Scientist: What stands out on this site is a tryptophan, a broad aromatic surface set in a strand, with greasy and acidic helix residues nearby. The target is ADP-ribose 1''-phosphate phosphatase, and the binder is an 88-residue miniprotein. Here are the two chains.

Target sequence: MQPIVEETKEIPNPSLLEKISVWRGDLTKLQIDAIVNAANESLLGGGGVDGAIHRGAGPELLKECRGLNGCKPGDAKITKGYNLPAKHVVHTVGPRGEHPSVLESCYSRALELAKQNNLRTIAFPCISTGIFGYPNENAARIALGTTRKWLEKDDNSGKIDRVVFCVFLEVDCEIYDRLVYSYFPPN

Starting binder sequence: EIEDARFELRGNRLRVRLGGRTYRSNLFPFSFPLPPEDDESERSVSFRSGRYRVEAEATLRPDYALARFRLENPDGEGELRQYLVPED

Modelled complex:
Amino acid sequence: MQPIVEETKEIPNPSLLEKISVWRGDLTKLQIDAIVNAANESLLGGGGVDGAIHRGAGPELLKECRGLNGCKPGDAKITKGYNLPAKHVVHTVGPRGEHPSVLESCYSRALELAKQNNLRTIAFPCISTGIFGYPNENAARIALGTTRKWLEKDDNSGKIDRVVFCVFLEVDCEIYDRLVYSYFPPN
Amino acid sequence: EIEDARFELRGNRLRVRLGGRTYRSNLFPFSFPLPPEDDESERSVSFRSGRYRVEAEATLRPDYALARFRLENPDGEGELRQYLVPED
């Protein structure tokens, strides 16, 4: 007889759930304190959301990024938003392939930079999915789980009002709807 | 399944009546223009606030309840999904 294994939900905390939103749309159009860039190690631009962010911000973003001297996977660095509606961009480099601790570090480092810069709202793209090869559901579990743990530490929940997860595909909406309830159950 | 819903927004506090229950959430400080506080809402409601058109819809599933706000602005479209907490 095979054992039945069920996934456990986190302990309910409705105030944390109220801080979570999912946005299906263009991250670069959000008027928010910070948007996160899924960057490469050079920080000098690329395709996908990285390209869209640089196009929206204009050329001054690249000038600032050159002075940052790259960024290692799992780390994050902050810049101004320039011509974007967002005030700042947090550039983070996700893992190639499925490396959970590196992806966790992307989310926690970005949230910490937001706190350190008194930014109360932040929006994340889907980091490392697609061409970087992180399976979508597993990446979403890292995104939500890491965010929950970070919000629970220290005084962090008092420093962030809104965490937005930006998705593109309908399948990602369905994944996030289900998993938000697991990581942030209302009761 | 989608059921009839009523939306009430007072300041940044959202209340949704859905499936015989009342739910709550907090929409701000998200920088979207939203309808005036005195608006009534049904399962699907359309508003105009400046350059935005907002359509609101609520969904009840066995595992979750959420509000979806489809927003149109001059630069594009998007859908905000906000997860609801039962009040009772």

Colleague: The tryptophan is the target's W23. Around it lie the target's L17, V180 and Y181, which are greasy, and E18 and D177, which are acidic. The binder's strand 7 pairs with the target strand at V22 and R24. No laboratory measurement stands behind any of this: the structures and the binding effects are all computational predictions. The starting binder is the first parent sequence, and a mutant replaces it only if it is predicted to do better.

Scientist: Take F32→W + G78→L, one in a loop and one in strand 7. What verdict would you give it for binding the target?

Colleague: Unfavourable; predicted binding goes down, and the parent sequence stays. Position 32 has no steady target contact before or after. G78 only grazes the target's W23, R24 and G25, while L78 rests on W23. The added greasy contact evidently doesn't pay, perhaps because leucine is bulky where glycine was. The pair can't be separated.

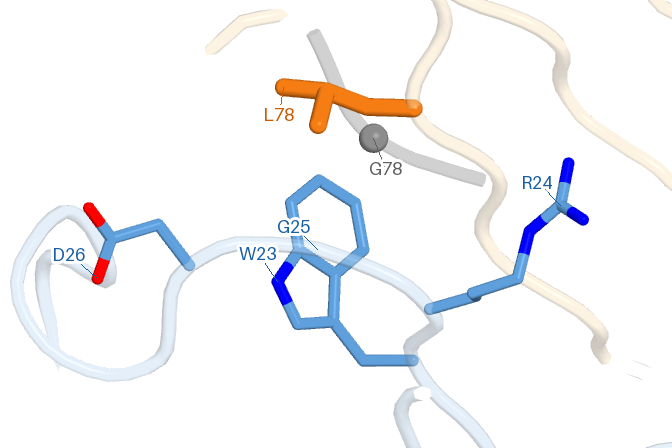
G78→L in close-up, with the old side chain in gray, the new one in orange and the target's W23, R24, G25 and D26 in blue. Here and below, any dashes link polar atoms that lie close in one sampled model; a bond that most other predictions lack is treated as absent in the text.

Scientist: Next is F28→S, in a loop. In which direction does it push binding?

Colleague: Upward, by prediction, so this mutant becomes the parent sequence. F28 has only slight contact with the target's R162. With S28, the backbone at that position hydrogen-bonds to R162, and the neighbouring P29 and F30 now pack against R162 too. A likely reason is that a small, polar serine lets the loop sit closer than a bulky phenylalanine does.

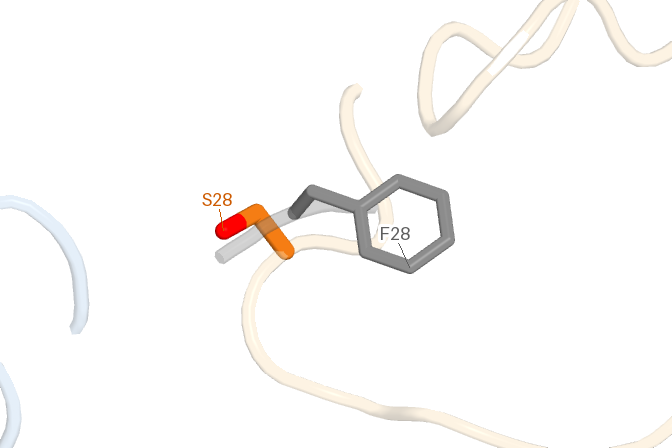
F28→S in close-up, with no target residue close enough to be drawn.

Scientist: Compare the L71→F + L80→F mutant with the parent sequence. These sit in strands 6 and 7. Which is expected to bind more tightly?

Colleague: The parent sequence, so it stays. Both leucines pack on the target's W23, and both phenylalanines still do, with F80 also reaching the target's S21. Meanwhile the binder's F30 loses its contact with the target's V164. Perhaps two larger rings crowd the space over W23, but the contacts alone don't settle it, nor do they say which substitution matters more.

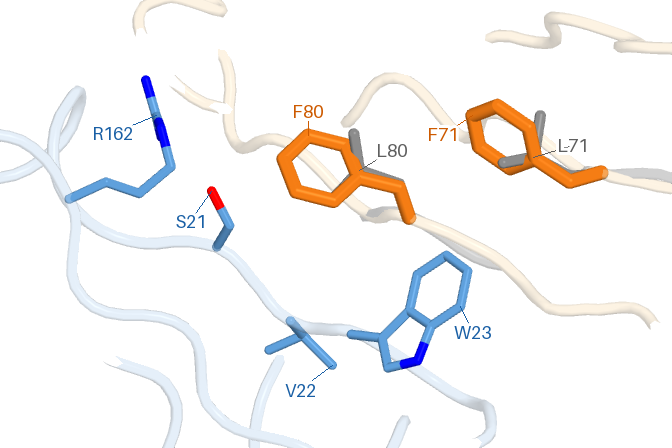
L71→F and L80→F in close-up, with the target's S21, V22, W23 and R162.

Scientist: Is the R81→A mutant, in strand 7, expected to keep, gain or lose binding?

Colleague: To lose it, by a large margin, so the parent sequence stays. R81 forms a salt bridge with the target's D177 and packs on V22 and C173. A81 keeps only the backbone pairing with V22. The binder's R68 picks up a salt bridge to D177, yet Y83 loses its packing on S21 and D177. The simplest inference is that the site misses arginine's charge and length, and R68 doesn't make up for them. This is a single substitution, so the loss belongs to position 81.

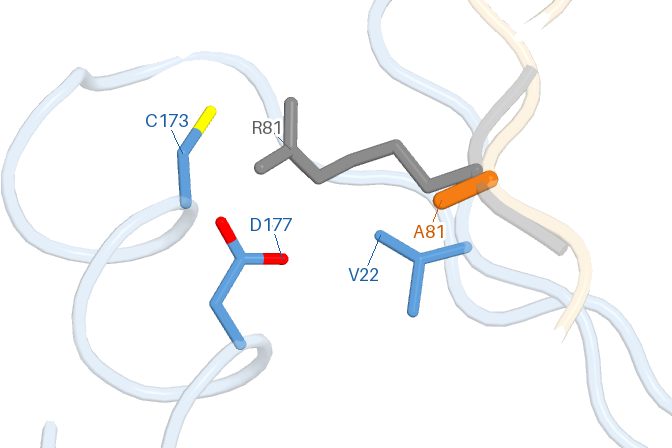
R81→A in close-up, with the target's V22, C173 and D177.

Scientist: What verdict for L27→W + Y83→I, a loop position and a strand 7 position?

Colleague: Strongly unfavourable in the predictions; the parent sequence stays. W27 gains packing on the target's E18 and R162. Y83 packs on L17, S21, V22, D177, V180 and Y181 and hydrogen-bonds to D177, whereas I83 touches only V180, Y181 and P186. The binder also shifts on the target, and the loop contacts of S28, P29 and F30 with T121 and R162 disappear. Isoleucine can't make a side-chain hydrogen bond, which may be part of it, though W27 could share the blame.

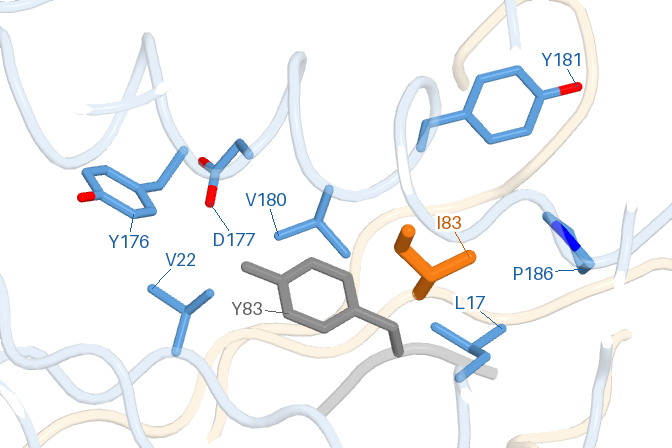
Y83→I in close-up, with the target's L17, V22, Y176, D177, V180, Y181 and P186.

Scientist: And D75→T + Y83→L, in a loop and strand 7: which way does that push binding?

Colleague: Downward, according to the model, and the parent sequence stays. Position 75 stays at the fringe, near the target's K29, in both versions. L83 keeps L17, V180 and Y181 and adds P186, but loses S21, V22 and D177, including the hydrogen bond. The binder shifts again, and the loop lets go of T121 and R162. Leucine is greasy enough for part of this pocket but has no polar group for D177.

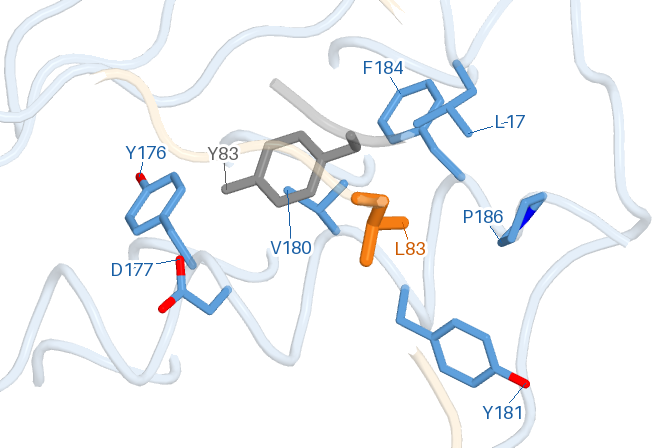
Y83→L in close-up, with the target's L17, Y176, D177, V180, Y181, F184 and P186.

Scientist: Set R24→L + L84→N, in strands 3 and 7, against the parent sequence. Which binds more tightly?

Colleague: The parent sequence, by a wide predicted margin, and it stays. There the binder's R24 makes a salt bridge with the target's E18, and L84 lightly touches L17, Y181 and P186. For the mutant, the model can't settle on a reliable placement, so its contacts can't be read. Losing a charge partner for E18 and a greasy side chain together may contribute, but the two can't be told apart.

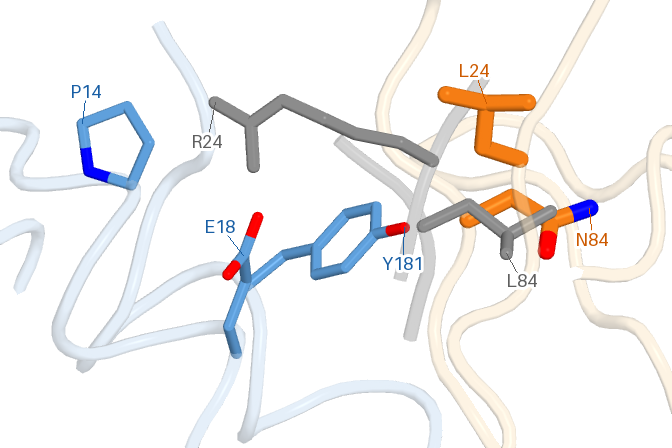
R24→L and L84→N in close-up, with the target's P14, E18 and Y181.

Scientist: Would L84→Y, in strand 7, keep, gain or lose binding?

Colleague: Lose it, heavily, by prediction; the parent sequence stays. Y84 finds no steady contact. The binder's F30 leaves the target's R162 and V164 for W23 and L30, and P29 loses T121. This one is a single substitution, so position 84 matters despite its light contacts. Tyrosine's larger size probably doesn't fit there.

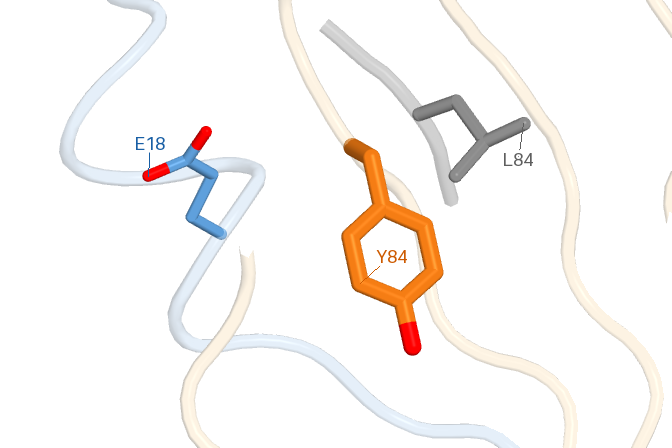
L84→Y in close-up, with the target's E18.

Scientist: What about F30→S + L66→H, in a loop and strand 6? Favourable or not?

Colleague: Unfavourable, as modelled, and the parent sequence stays. F30 packs on the target's S21, R162 and V164, while S30 has only faint contact with Q31, I32 and T121. L66 packs on D177, and H66 hardly reaches it. The loop's other contacts with T121 and R162 go as well. Both changes trade greasy surface for polar groups, which may explain the drop, but neither can be singled out.

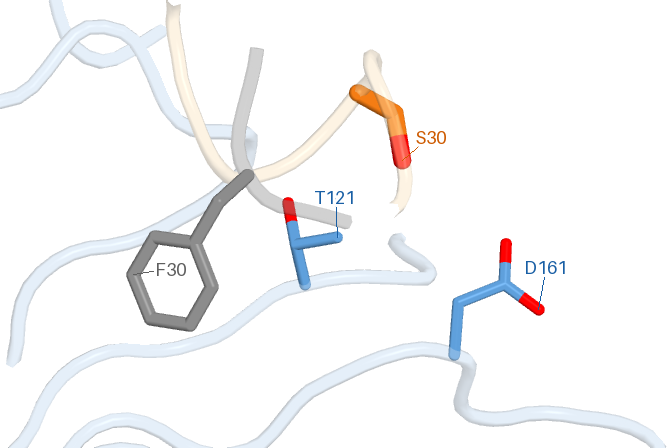
F30→S in close-up, the old binder laid onto the new pose, with the target's T121 and D161.

Scientist: Now Y83→T by itself. Which way does binding go?

Colleague: Down, in the predictions, so the parent sequence stays. T83 keeps only L17 from Y83's long list of contacts, and the hydrogen bond to D177 is gone. The binder's D63 gains packing on Y181, while A65 loses its backbone hydrogen bond there. Threonine has a hydroxyl but is probably too small to replace tyrosine. With nothing else changed, the loss belongs to position 83.

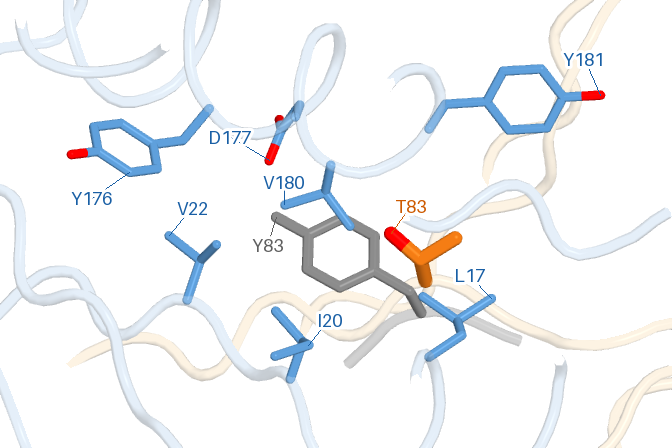
Y83→T in close-up, with the target's L17, I20, V22, Y176, D177, V180 and Y181.

Scientist: Then Y83→W + L84→A, neighbours in strand 7. Does this mutant or the parent sequence bind more tightly?

Colleague: The parent sequence is predicted to, and it stays. W83 still packs on L17, V22, D177 and V180 but loses S21, Y181 and the hydrogen bond to D177. A84 has no steady contact, and V85 comes away from P14. So an aromatic ring alone may not be enough at 83, though the alanine at 84 could also be costing something.

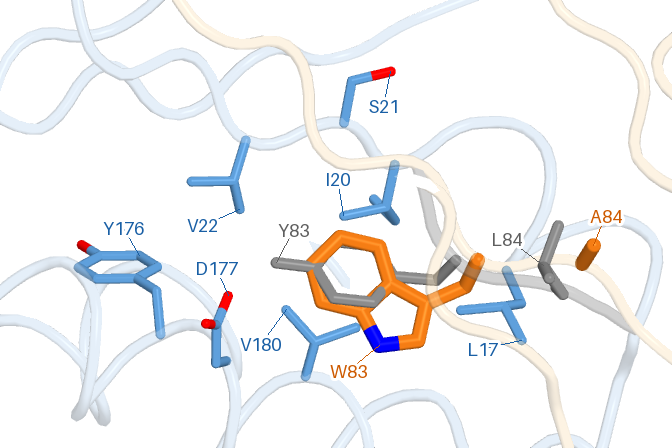
Y83→W and L84→A in close-up, with the target's L17, I20, S21, V22, Y176, D177 and V180.

Scientist: Should F30→E + V85→W, in a loop and strand 7, keep, gain or lose binding?

Colleague: Lose it, by a large predicted margin; the parent sequence stays. E30 has no steady contact where F30 had S21, R162 and V164. V85 packs on P14 and L17, but W85 moves to P186. New hydrogen bonds from N26 to R162 and from D63 to Y181 don't rescue it. Replacing a greasy ring with a charge is a plausible cause, but the tryptophan may matter as much.

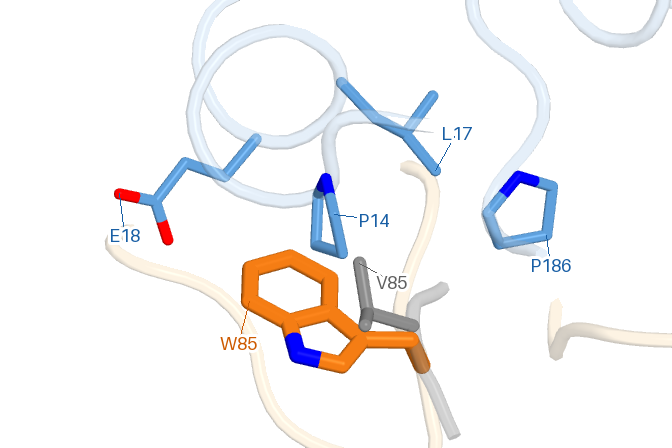
V85→W in close-up, with the target's P14, L17, E18 and P186.

Scientist: What verdict for L34→T + Q82→F, in a loop and strand 7?

Colleague: Favourable; predicted binding goes up, and this mutant becomes the parent sequence. Position 34 has no steady contact either way. Q82 hydrogen-bonds to S21, R162 and the backbone of I20; F82 gives those up and packs on R162. Elsewhere, the backbones of N26 and R81 gain hydrogen bonds to E18 and S21, and Y83 reaches I20. F82's flat ring may suit R162's long side chain, but the contacts don't prove that, and L34→T came along with it.

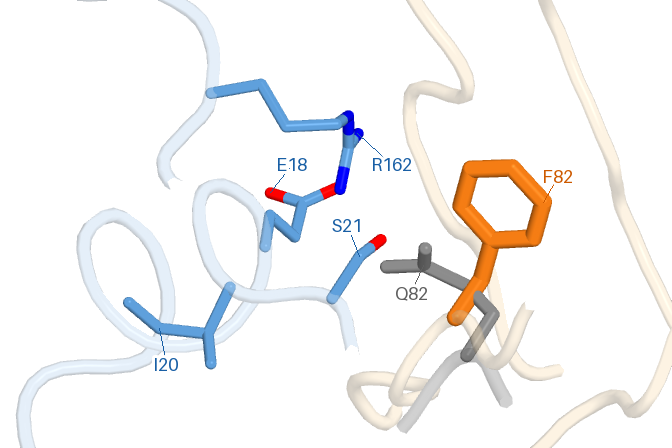
Q82→F in close-up, with the target's E18, I20, S21 and R162.

Scientist: In which direction does P74→A + G76→M push binding? These are in a loop and strand 7.

Colleague: Upward again, by prediction, and the parent sequence now carries both. Position 74 touches nothing steadily before or after. G76 has no contact, while M76 packs on the target's W23 and K29. R81 packs on C173 once more, though the salt bridge from the binder's R24 to E18 is lost. Methionine's long greasy side chain probably helps cover W23, with P74→A an untested partner.

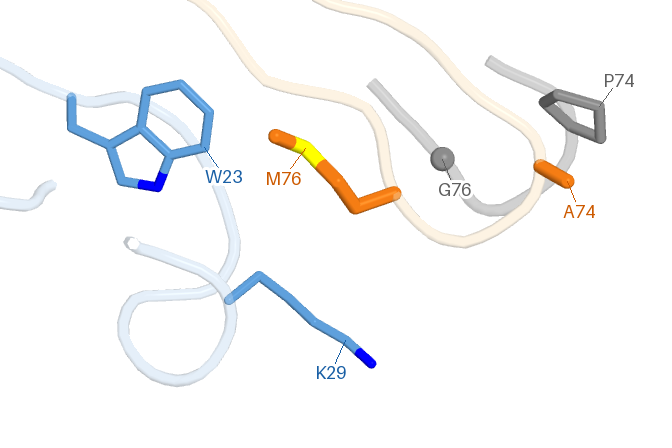
P74→A and G76→M in close-up, with the target's W23 and K29.

Scientist: Compare F47→Y + Y64→R, in strands 4 and 6, with the parent sequence. Which comes out tighter?

Colleague: The parent sequence, by a wide margin in the model, so it stays. Position 47 has no steady target contact. R64 packs on D177 and Y181 just as Y64 does, and the salt bridge between the binder's R24 and E18 even returns. But F30 loses R162, and Y83 loses S21 and D177. Those losses fit the direction, yet the contacts don't fully explain so large a drop.

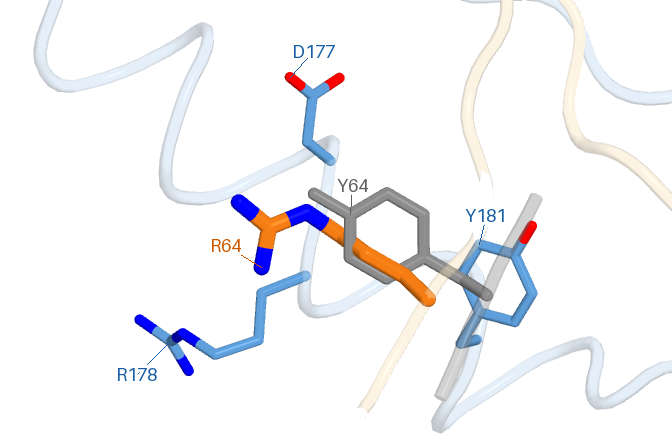
Y64→R in close-up, with the target's D177, R178 and Y181.

Scientist: And D75→N + E77→R, in a loop and strand 7: keep, gain or lose?

Colleague: Keep; predicted binding is about the same, so the parent sequence stays. Position 75 only brushes K29, and position 77 only brushes G25, before and after. Charge changes with so little contact probably have little to act on.

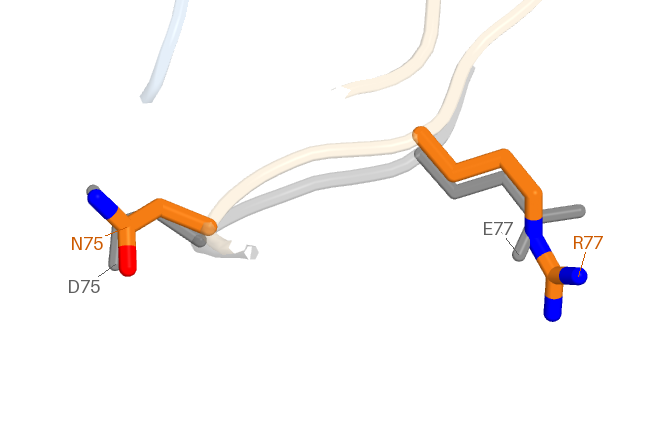
D75→N and E77→R in close-up, with no target residue close enough to be drawn.

Scientist: So which sequence stands at the end?

Colleague: The parent sequence carrying F28→S, L34→T, Q82→F, P74→A and G76→M. It is predicted to bind far better than the starting binder, with a confidently modelled interface. Whether it really binds is unknown.

Best binder sequence: EIEDARFELRGNRLRVRLGGRTYRSNLSPFSFPTPPEDDESERSVSFRSGRYRVEAEATLRPDYALARFRLENADMEGELRFYLVPED

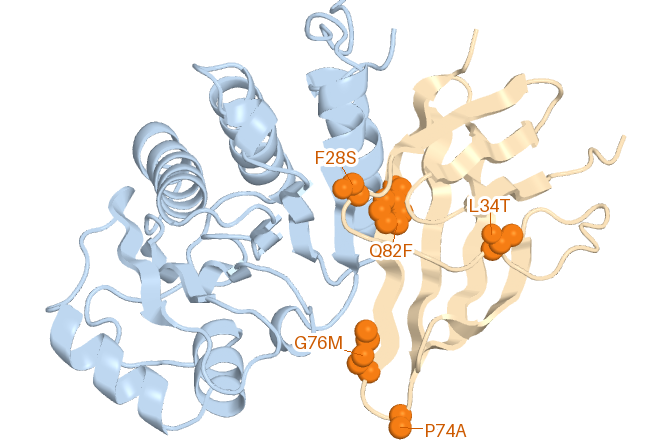
The whole complex, with the target in pale blue, the binder in pale orange and the side chains that differ from the start as orange spheres.

Scientist: What does this target want from a binder?

Colleague: The predictions favor strand 7 as the core. Position 83 wants tyrosine: threonine alone does worse, and isoleucine, leucine and tryptophan do worse in pairs. Position 81 wants a long, positive arginine facing D177. Position 84 wants leucine; tyrosine alone is costly, and alanine and asparagine fare badly in company.

Over W23, keep the leucines at 71 and 80, and methionine at 76 looks useful, though it was tested only with P74→A. Phenylalanine at 82 looks good beside R162, with a similar caveat about L34→T. In the loop, serine at 28 is favored on its own evidence, and a greasy phenylalanine at 30 seems worth keeping, since serine and glutamate there both appear in weaker pairs. Tyrosine at 64 also looks worth keeping, but that too rests on a pair.

Avoid trimming 81 or 83, enlarging 84, or assuming that more contact with W23 always helps: leucine at 78 gains that contact in a mutant that is predicted to be worse. Fringe positions such as 75 and 77 seem to offer little either way.